A nanobody against a bacterial anti-sigma factor antagonist

The target is a bacterial anti-sigma factor antagonist: MKVELIDHDGVIVVSPSGEIDMYSSPELRKQLLSLIKKKTSPIIVALRDVSYIDSSGIATFVEALKRMMPYKGKLKITEIPESIMKIFNFSKLDKVFEMYETIDDAIKS

The starting nanobody, numbered sequentially along its chain, is: QVQLQESGGGLVQPGGSLRLSCAASGSSISNSIMGWYRQPPGKQREWVATIPPFDFDIYADSVKGRFAISRDNAKNTVYLQMNDLKPEDTAVYYCNAGVGGGDSWGQGTQVTVSS

Modelled complex:
């Protein structure tokens, strides 16, 4: 699993690729916490290249959301493959996150 | 991988309370997204509550304020405290350890709310 940080028109996009599981999610967590420490907002996560996510991967996003609440930071998830979206929908955690089809839509919101 | 066993169901009068337990074995649930679902008679299974590994629980609107989901990682168990029960809460209640493609379900426990 690789995590890229991309500057898209002055907004930071976190772009993980591959599988997000209990072995790989610590690297994603490290990147998100670093941005949160700087009080970055919005943080956009693009899941286009994610092939799999488990409970530890989803828990990483829940932790980020909770840690951003004190500074009213915005976590936005975008470019979610249908297979990954089904996992969010099953647990109803899609009701918790701001989700957008494209990076541009997430930025405009 | 993980096996789930629900318990604590039964017959209760409207306005009563029950506490459901979901004991897990085979694997730790400490990093799992756990949930409660229910199947009313003659209807499809519907979502009730979700608890991720952090205490960030969410509820269906029909049970919000009356039900509380919790977990005890040391006992590898998830609970559903159900208060102010109504006849429409009558259902078989299922626990779920949800990970994509590898979802585990228990056998269910019957809750009947009737006068």
């Amino acid at each position: 699993m690789k995590v890229e940080l991309i500057d898209h028109d002055g907004v930071i996009v976190v772009s993980p690729s591959g599988e997000i599981d209990m072995y790989s999610s610590p690297e994603l967590r490290k990147q998100l916490l670093s941005l949160i420490k700087k009080k970055t907002s919005p943080i956009i996560v693009a899941l286009r290249d994610v092939s799999y996510i488990d409970s530890s991967g989803i828990a990483t996003f829940v932790e980020a959301l909770k840690r951003m609440m004190p500074y009213k930071g915005k976590l936005k998830i975008t470019e979610i493959p249908e297979s990954i979206m089904k996992i969010f929908n099953f647990s109803k955690l899609d009701k918790v996150f701001e989700m957008y089809e494209t990076i541009d839509d997430a930025i405009k919101s | 991988q993980v096996q789930l066993q629900e318990s604590g169901g039964g017959l209760v009068q409207p306005g009563g309370s029950l506490r459901l337990s979901c004991a897990a074995s085979g694997s730790s649930i400490s990093n799992s997204i756990m949930g409660w679902y229910r199947q009313p008679p003659g209807k499809q299974r519907e979502w009730v509550a979700t608890i991720p590994p952090f205490d960030f629980d969410i509820y269906a609107d029909s049970v919000k304020g009356r039900f509380a989901i919790s977990r005890d990682n040391a006992k590898n168990t998830v609970y559903l405290q159900m208060n102010d029960l109504k006849p429409e809460d009558t259902a078989v209640y299922y626990c779920n350890a949800g990970v994509g493609g590898g979802d585990s379900w228990g056998q269910g426990t019957q809750v009947t709310v009737s006068s």

All structures and binding effects described here are computed predictions, not measurements.

The first candidate is p.Pro52Leu + p.Asp103Leu. In the binder, Pro52 of CDR2 rests on target Val62, and Asp103 of CDR3 on target Phe90. The pair is predicted to be helpful and gives the new parent sequence. Leu52 reaches target Leu93 and Val96, while Leu103 finds no lasting partner. Better hydrophobic packing or the removal of a charge beside an aromatic ring could be responsible.

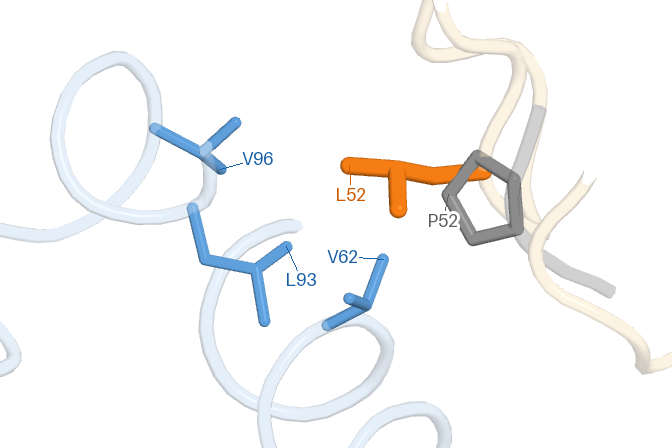
Mutation p.Pro52Leu is shown with the old side chain gray, the new one orange, and target Val62, Leu93 and Val96 blue. These views use one predicted model apiece and draw its polar contacts as dashes; the text goes by what most predictions agree on, which may be fewer bonds.

Next, p.Ser32Asn + p.Leu52Phe changes a CDR1 serine that grazes target Ser55 and the leucine lying against target Leu93 and Val96. Predicted binding is about unchanged, and the parent sequence stays. Asn32 hydrogen-bonds to Ser55 and Phe52 spreads to target Val62 and Lys92, but binder Tyr37 loses target Phe90, perhaps cancelling any benefit.

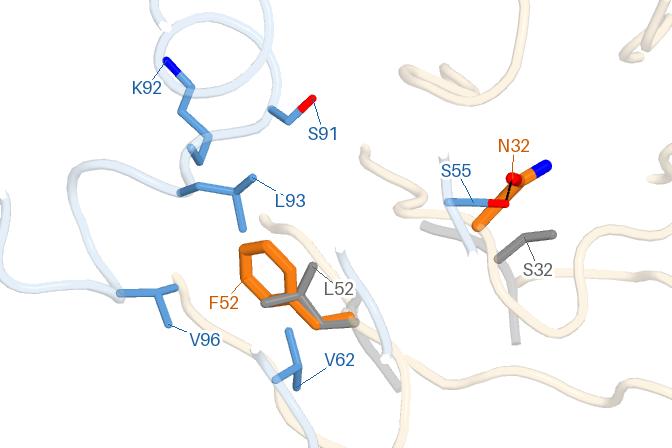
Mutations p.Ser32Asn + p.Leu52Phe appear with target Ser55, Val62, Lys92, Leu93 and Val96.

In CDR2, p.Thr50Ser + p.Phe54Pro replaces a threonine brushing target Ser91 and a ring resting on target Val62, Glu63 and Lys66. The result is a large predicted loss. Ser50 still brushes Ser91, but Pro54 only skims Val62, and binder Tyr37 loses target Phe90. Uncovering the target helix is a plausible cause.

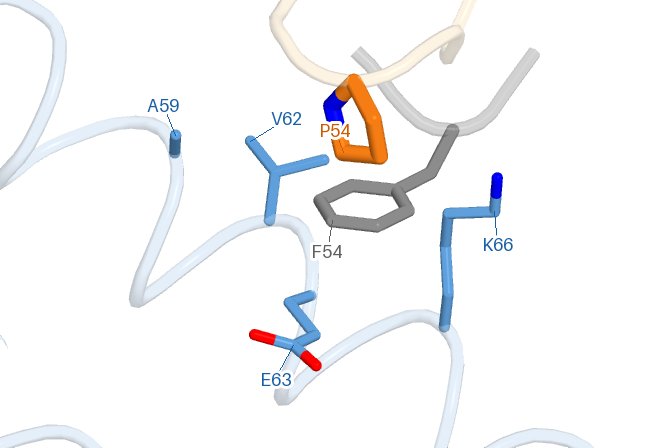
Mutation p.Phe54Pro appears with target Ala59, Val62, Glu63 and Lys66.

Candidate p.Ile58His + p.Gly100Gln alters a CDR2 isoleucine against target Lys92 and Val96 and a CDR3 glycine grazing target Ile87. It is predicted to be harmless but no better, and is not kept. His58 hydrogen-bonds to the target backbone at Ser91 and Lys92, while Gln100 skims target Tyr52. The new bonds may merely repay the cost of taking polar groups out of water.

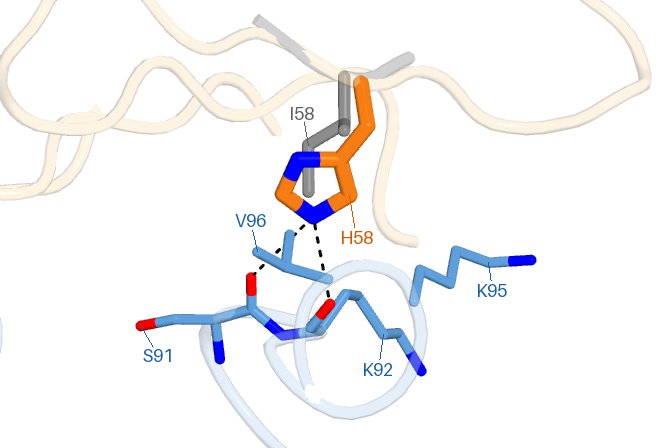
Target Ser91, Lys92, Lys95 and Val96 are drawn with p.Ile58His.

The single mutation p.Pro53Ser replaces a CDR2 proline sitting on target Ala59. It brings a predicted gain and joins the parent sequence. The binder shifts, Ser53 hydrogen-bonds to target Ser55 through both backbone and side chain, and binder Asn31 forms a backbone-to-backbone bond with the same serine. This small polar network probably explains the gain.

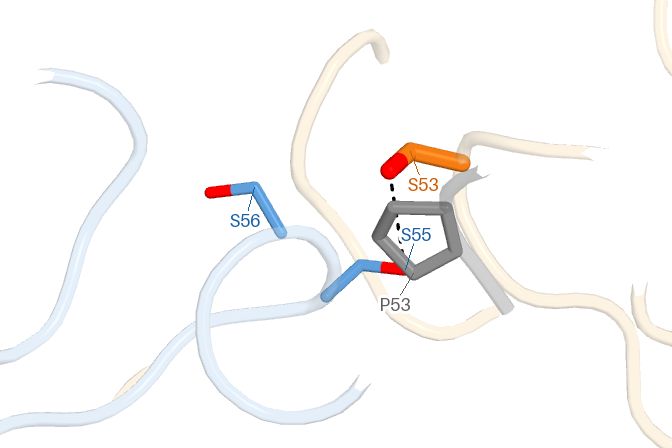
Mutation p.Pro53Ser appears with target Ser55 and Ser56, the old binder overlaid on the new pose.

With p.Asn31Asp + p.Phe56Leu, the changes fall on the CDR1 asparagine beside target Asp54 and Ser55 and a CDR2 ring covering target Val62, Lys66 and Val96. This candidate is expected to be a much weaker binder. Asp31 keeps the backbone bond but puts a negative charge near Asp54, and Leu56 no longer reaches Lys66. Repulsion and reduced packing may both contribute.

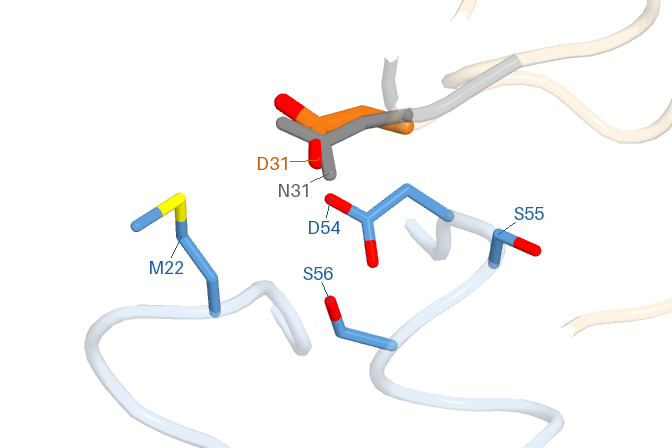
Mutation p.Asn31Asp is shown with target Met22, Asp54, Ser55 and Ser56.

In CDR3, p.Val99Leu + p.Gly100Val replaces a valine against target Tyr52 and Asp54 and a glycine whose backbone bonds to that of target Ile53. The pair is predicted to be harmful. Leu99 only grazes target Ile87, and Val100 meets Tyr52 and Ile87 without the backbone bond. The bulkier loop probably cannot lie as close.

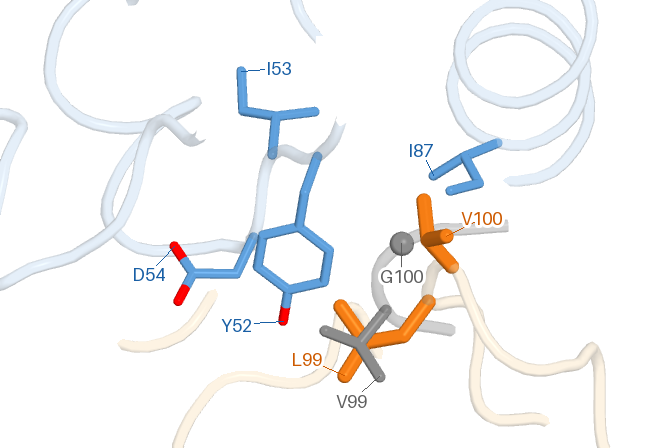
Mutations p.Val99Leu + p.Gly100Val appear with target Tyr52, Ile53, Asp54 and Ile87.

Further along that loop, p.Gly101Met + p.Leu103Glu changes a glycine skimming target Ser83 and Ile87 and a leucine that now rests on target Phe90. A large loss is predicted. Met101 contacts Ile87, but Glu103 has no stable partner, and the binder shifts, losing hydrogen bonds from its Asn31 and Thr50. A carboxylate may be a poor neighbor for Phe90.

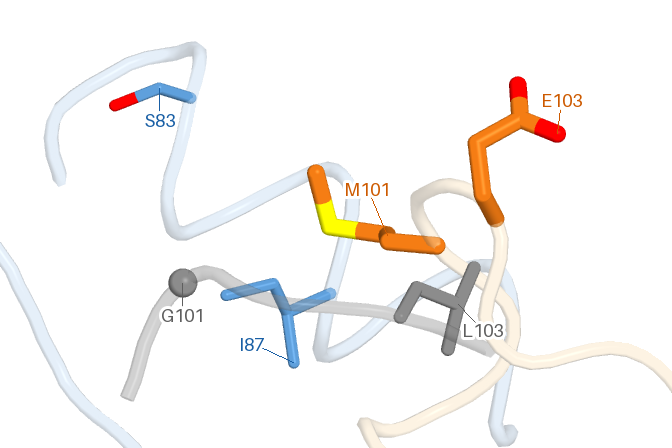
Mutations p.Gly101Met + p.Leu103Glu appear with target Ser83 and Ile87, the old binder overlaid on the new pose.

Candidate p.Ser32Leu + p.Ile33Lys acts on CDR1, where Ser32 brushes target Ser55 and Ile33 lies against target Ser55 and Ile58. It is predicted to be very harmful. No reliable binding arrangement emerges, so contacts cannot explain the result, although burying a lysine near hydrophobic residues would likely be costly.

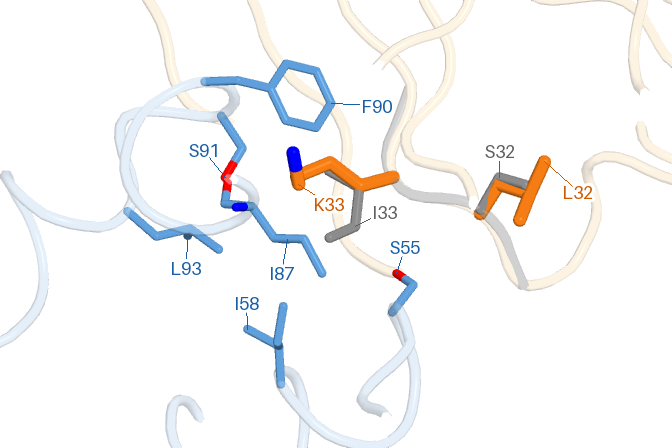
Mutations p.Ser32Leu + p.Ile33Lys are overlaid on the earlier pose with target Ser55, Ile58, Phe90 and Leu93.

Next, p.Asp55Gly + p.Gly98Ile changes a CDR2 aspartate that hardly reaches target Lys66 and a CDR3 glycine with no lasting contact. The candidate is expected to be a stronger binder and becomes the parent sequence. Gly55 has no regular partner, whereas Ile98 settles against target Ile87 and Phe90. Covering this hydrophobic patch is a likely benefit, though neither mutation is tested alone.

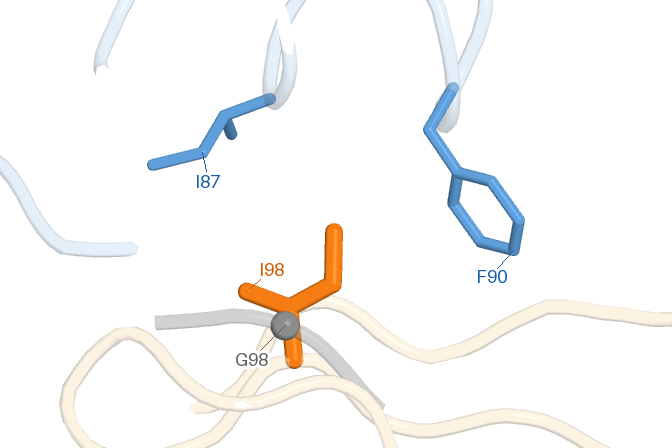
Target Ile87 and Phe90 are drawn with p.Gly98Ile.

Both CDR3 residues replaced in p.Asn96Gly + p.Leu103Ile lean on target Phe90. The outcome is a predicted loss. Ile103 keeps its contact, but Gly96 scarcely meets the ring, which suggests a looser enclosure around it.

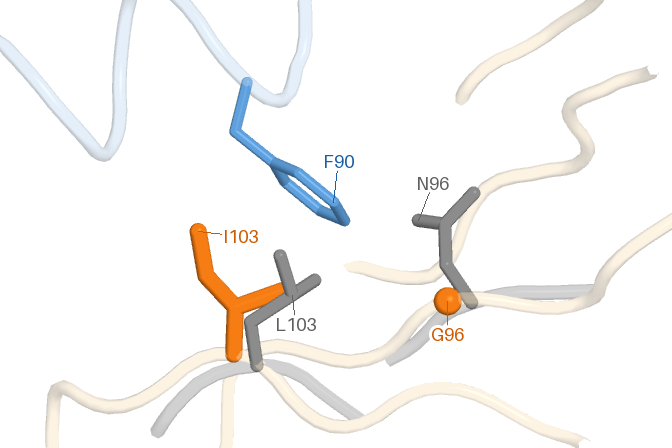
Mutations p.Asn96Gly + p.Leu103Ile are shown with target Phe90.

The pair p.Gly101Met + p.Leu103Glu returns on the current parent sequence, where Gly101 grazes target Tyr52 and Leu103 touches target Phe90. Again the predicted loss is large. Met101 spreads over target Tyr52, Ser83, Ile84 and Ile87, and Glu103 stays against Phe90, but binder Tyr37 loses its packing there. The added contacts apparently cannot offset a charge beside the ring or the disturbance elsewhere.

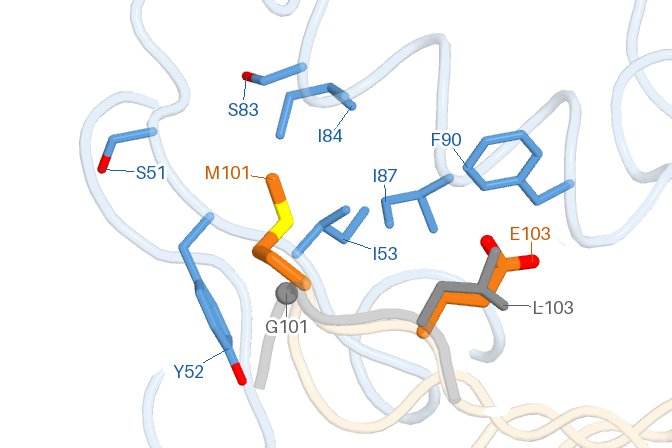
Mutations p.Gly101Met + p.Leu103Glu appear with target Tyr52, Ser83, Ile84, Ile87 and Phe90.

Candidate p.Ser53Asp + p.Gly101Asp replaces the serine bonded to target Ser55 and the glycine near target Tyr52. It is predicted to be harmless, without gain, and the parent sequence stands. Asp53 retains only the backbone bond to Ser55, and Asp101 brushes target Ile87. The earlier benefit at position 53 may therefore owe more to replacing proline, which lacks a backbone NH, than to adding a hydroxyl.

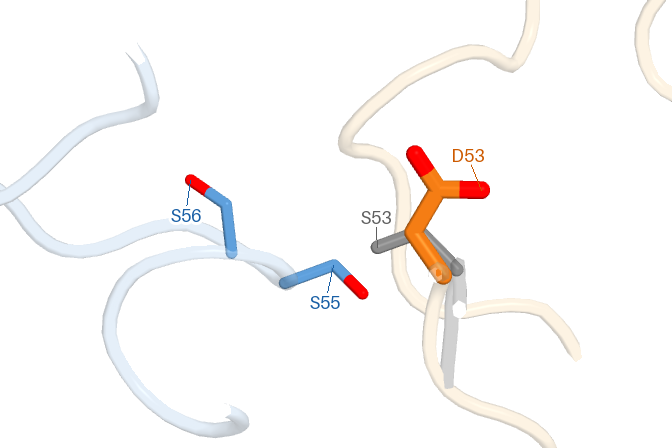
Mutation p.Ser53Asp is shown with target Ser55 and Ser56.

Mutation p.Ile58Phe enlarges a binder side chain lying on target Lys92, Leu93 and Val96. A weaker binder is expected. Phe58 touches the same residues, but binder Asn31, Tyr37 and Phe54 each lose a contact. The ring may nudge the rest of the interface out of place.

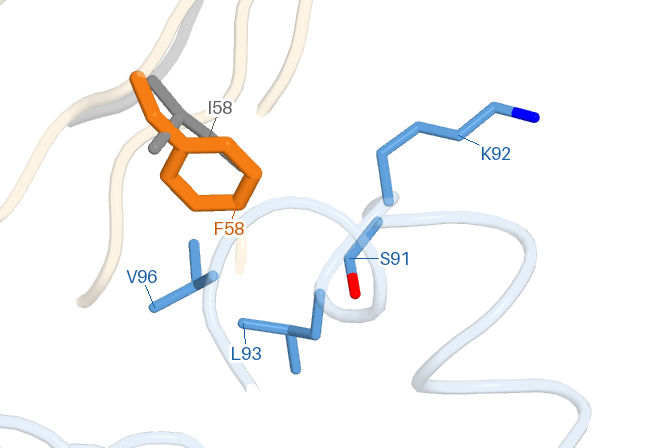
Target Ser91, Lys92, Leu93 and Val96 are drawn with p.Ile58Phe.

In p.Ile33Gly + p.Asn96Val, the outgoing isoleucine contacts target Ser55 and the asparagine target Phe90. The predicted loss is severe. The binder cannot be placed with confidence, so the cause is uncertain, but both candidates that replace Ile33 end this way, hinting that it supports the interface.

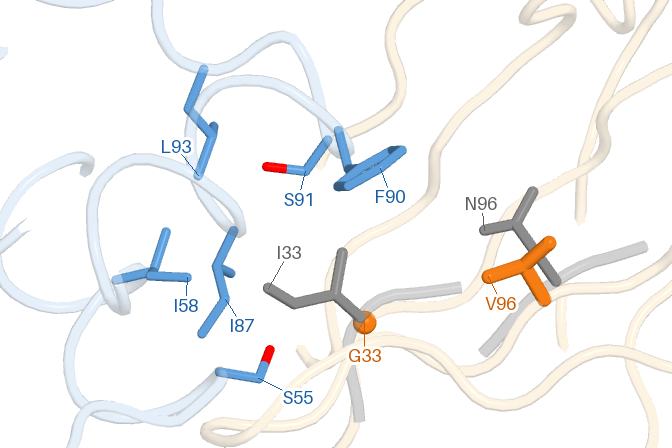
Mutations p.Ile33Gly + p.Asn96Val are overlaid on the earlier pose with target Ser55, Ile58, Phe90 and Leu93.

Candidate p.Ile98Arg + p.Leu103Phe exchanges the isoleucine on target Ile87 and Phe90 and the leucine on Phe90. It is predicted to be strongly harmful. Phe103 touches both target residues, while Arg98 keeps only Ile87. A charge on this nonpolar patch, crowding, or both could be responsible.

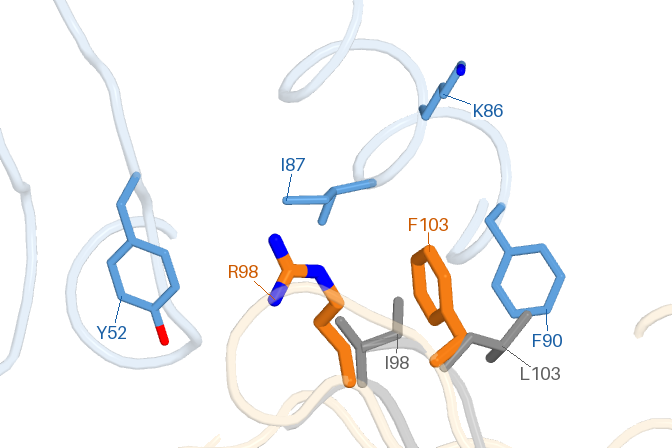
Mutations p.Ile98Arg + p.Leu103Phe appear with target Tyr52, Lys86, Ile87 and Phe90.

The best design carries p.Pro52Leu + p.Pro53Ser + p.Asp55Gly + p.Gly98Ile + p.Asp103Leu. Its interface is modelled with confidence, and it is expected to be a far stronger binder than the starting nanobody. Its sequence is: QVQLQESGGGLVQPGGSLRLSCAASGSSISNSIMGWYRQPPGKQREWVATILSFGFDIYADSVKGRFAISRDNAKNTVYLQMNDLKPEDTAVYYCNAIVGGGLSWGQGTQVTVSS

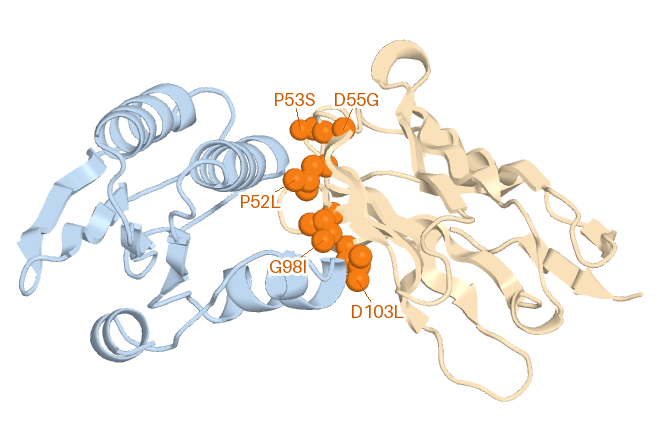
The final complex shows the target pale blue, the binder pale orange, and side chains that differ from the start as orange spheres.

The predictions favor a binder that surrounds target Phe90 with uncharged side chains: aliphatic Ile98 and Leu103, Asn96, and framework Tyr37 and Trp105. Binder Tyr37 and Thr50 also hydrogen-bond to the target backbone at Phe90 and Ser91. Nearby, binder Leu52 and Ile58 supply aliphatic packing around target Leu93, and Trp47 lies along target Lys92 and Lys95. The aromatic rings of binder Phe54 and Phe56 cover the target helix from Ser56 to Lys66. Target Ser55 is the polar anchor, served by backbone bonds from binder Asn31 and a non-proline residue at 53, with Ile33 alongside.

The predictions disfavor a phenylalanine at binder position 58. On the less direct evidence of paired mutations, they also disfavor an acid at 31, facing target Asp54, charges at 33, 98 or 103, glycine at 33 or 96, added bulk across 99 and 100, and loss of the rings at 54 or 56.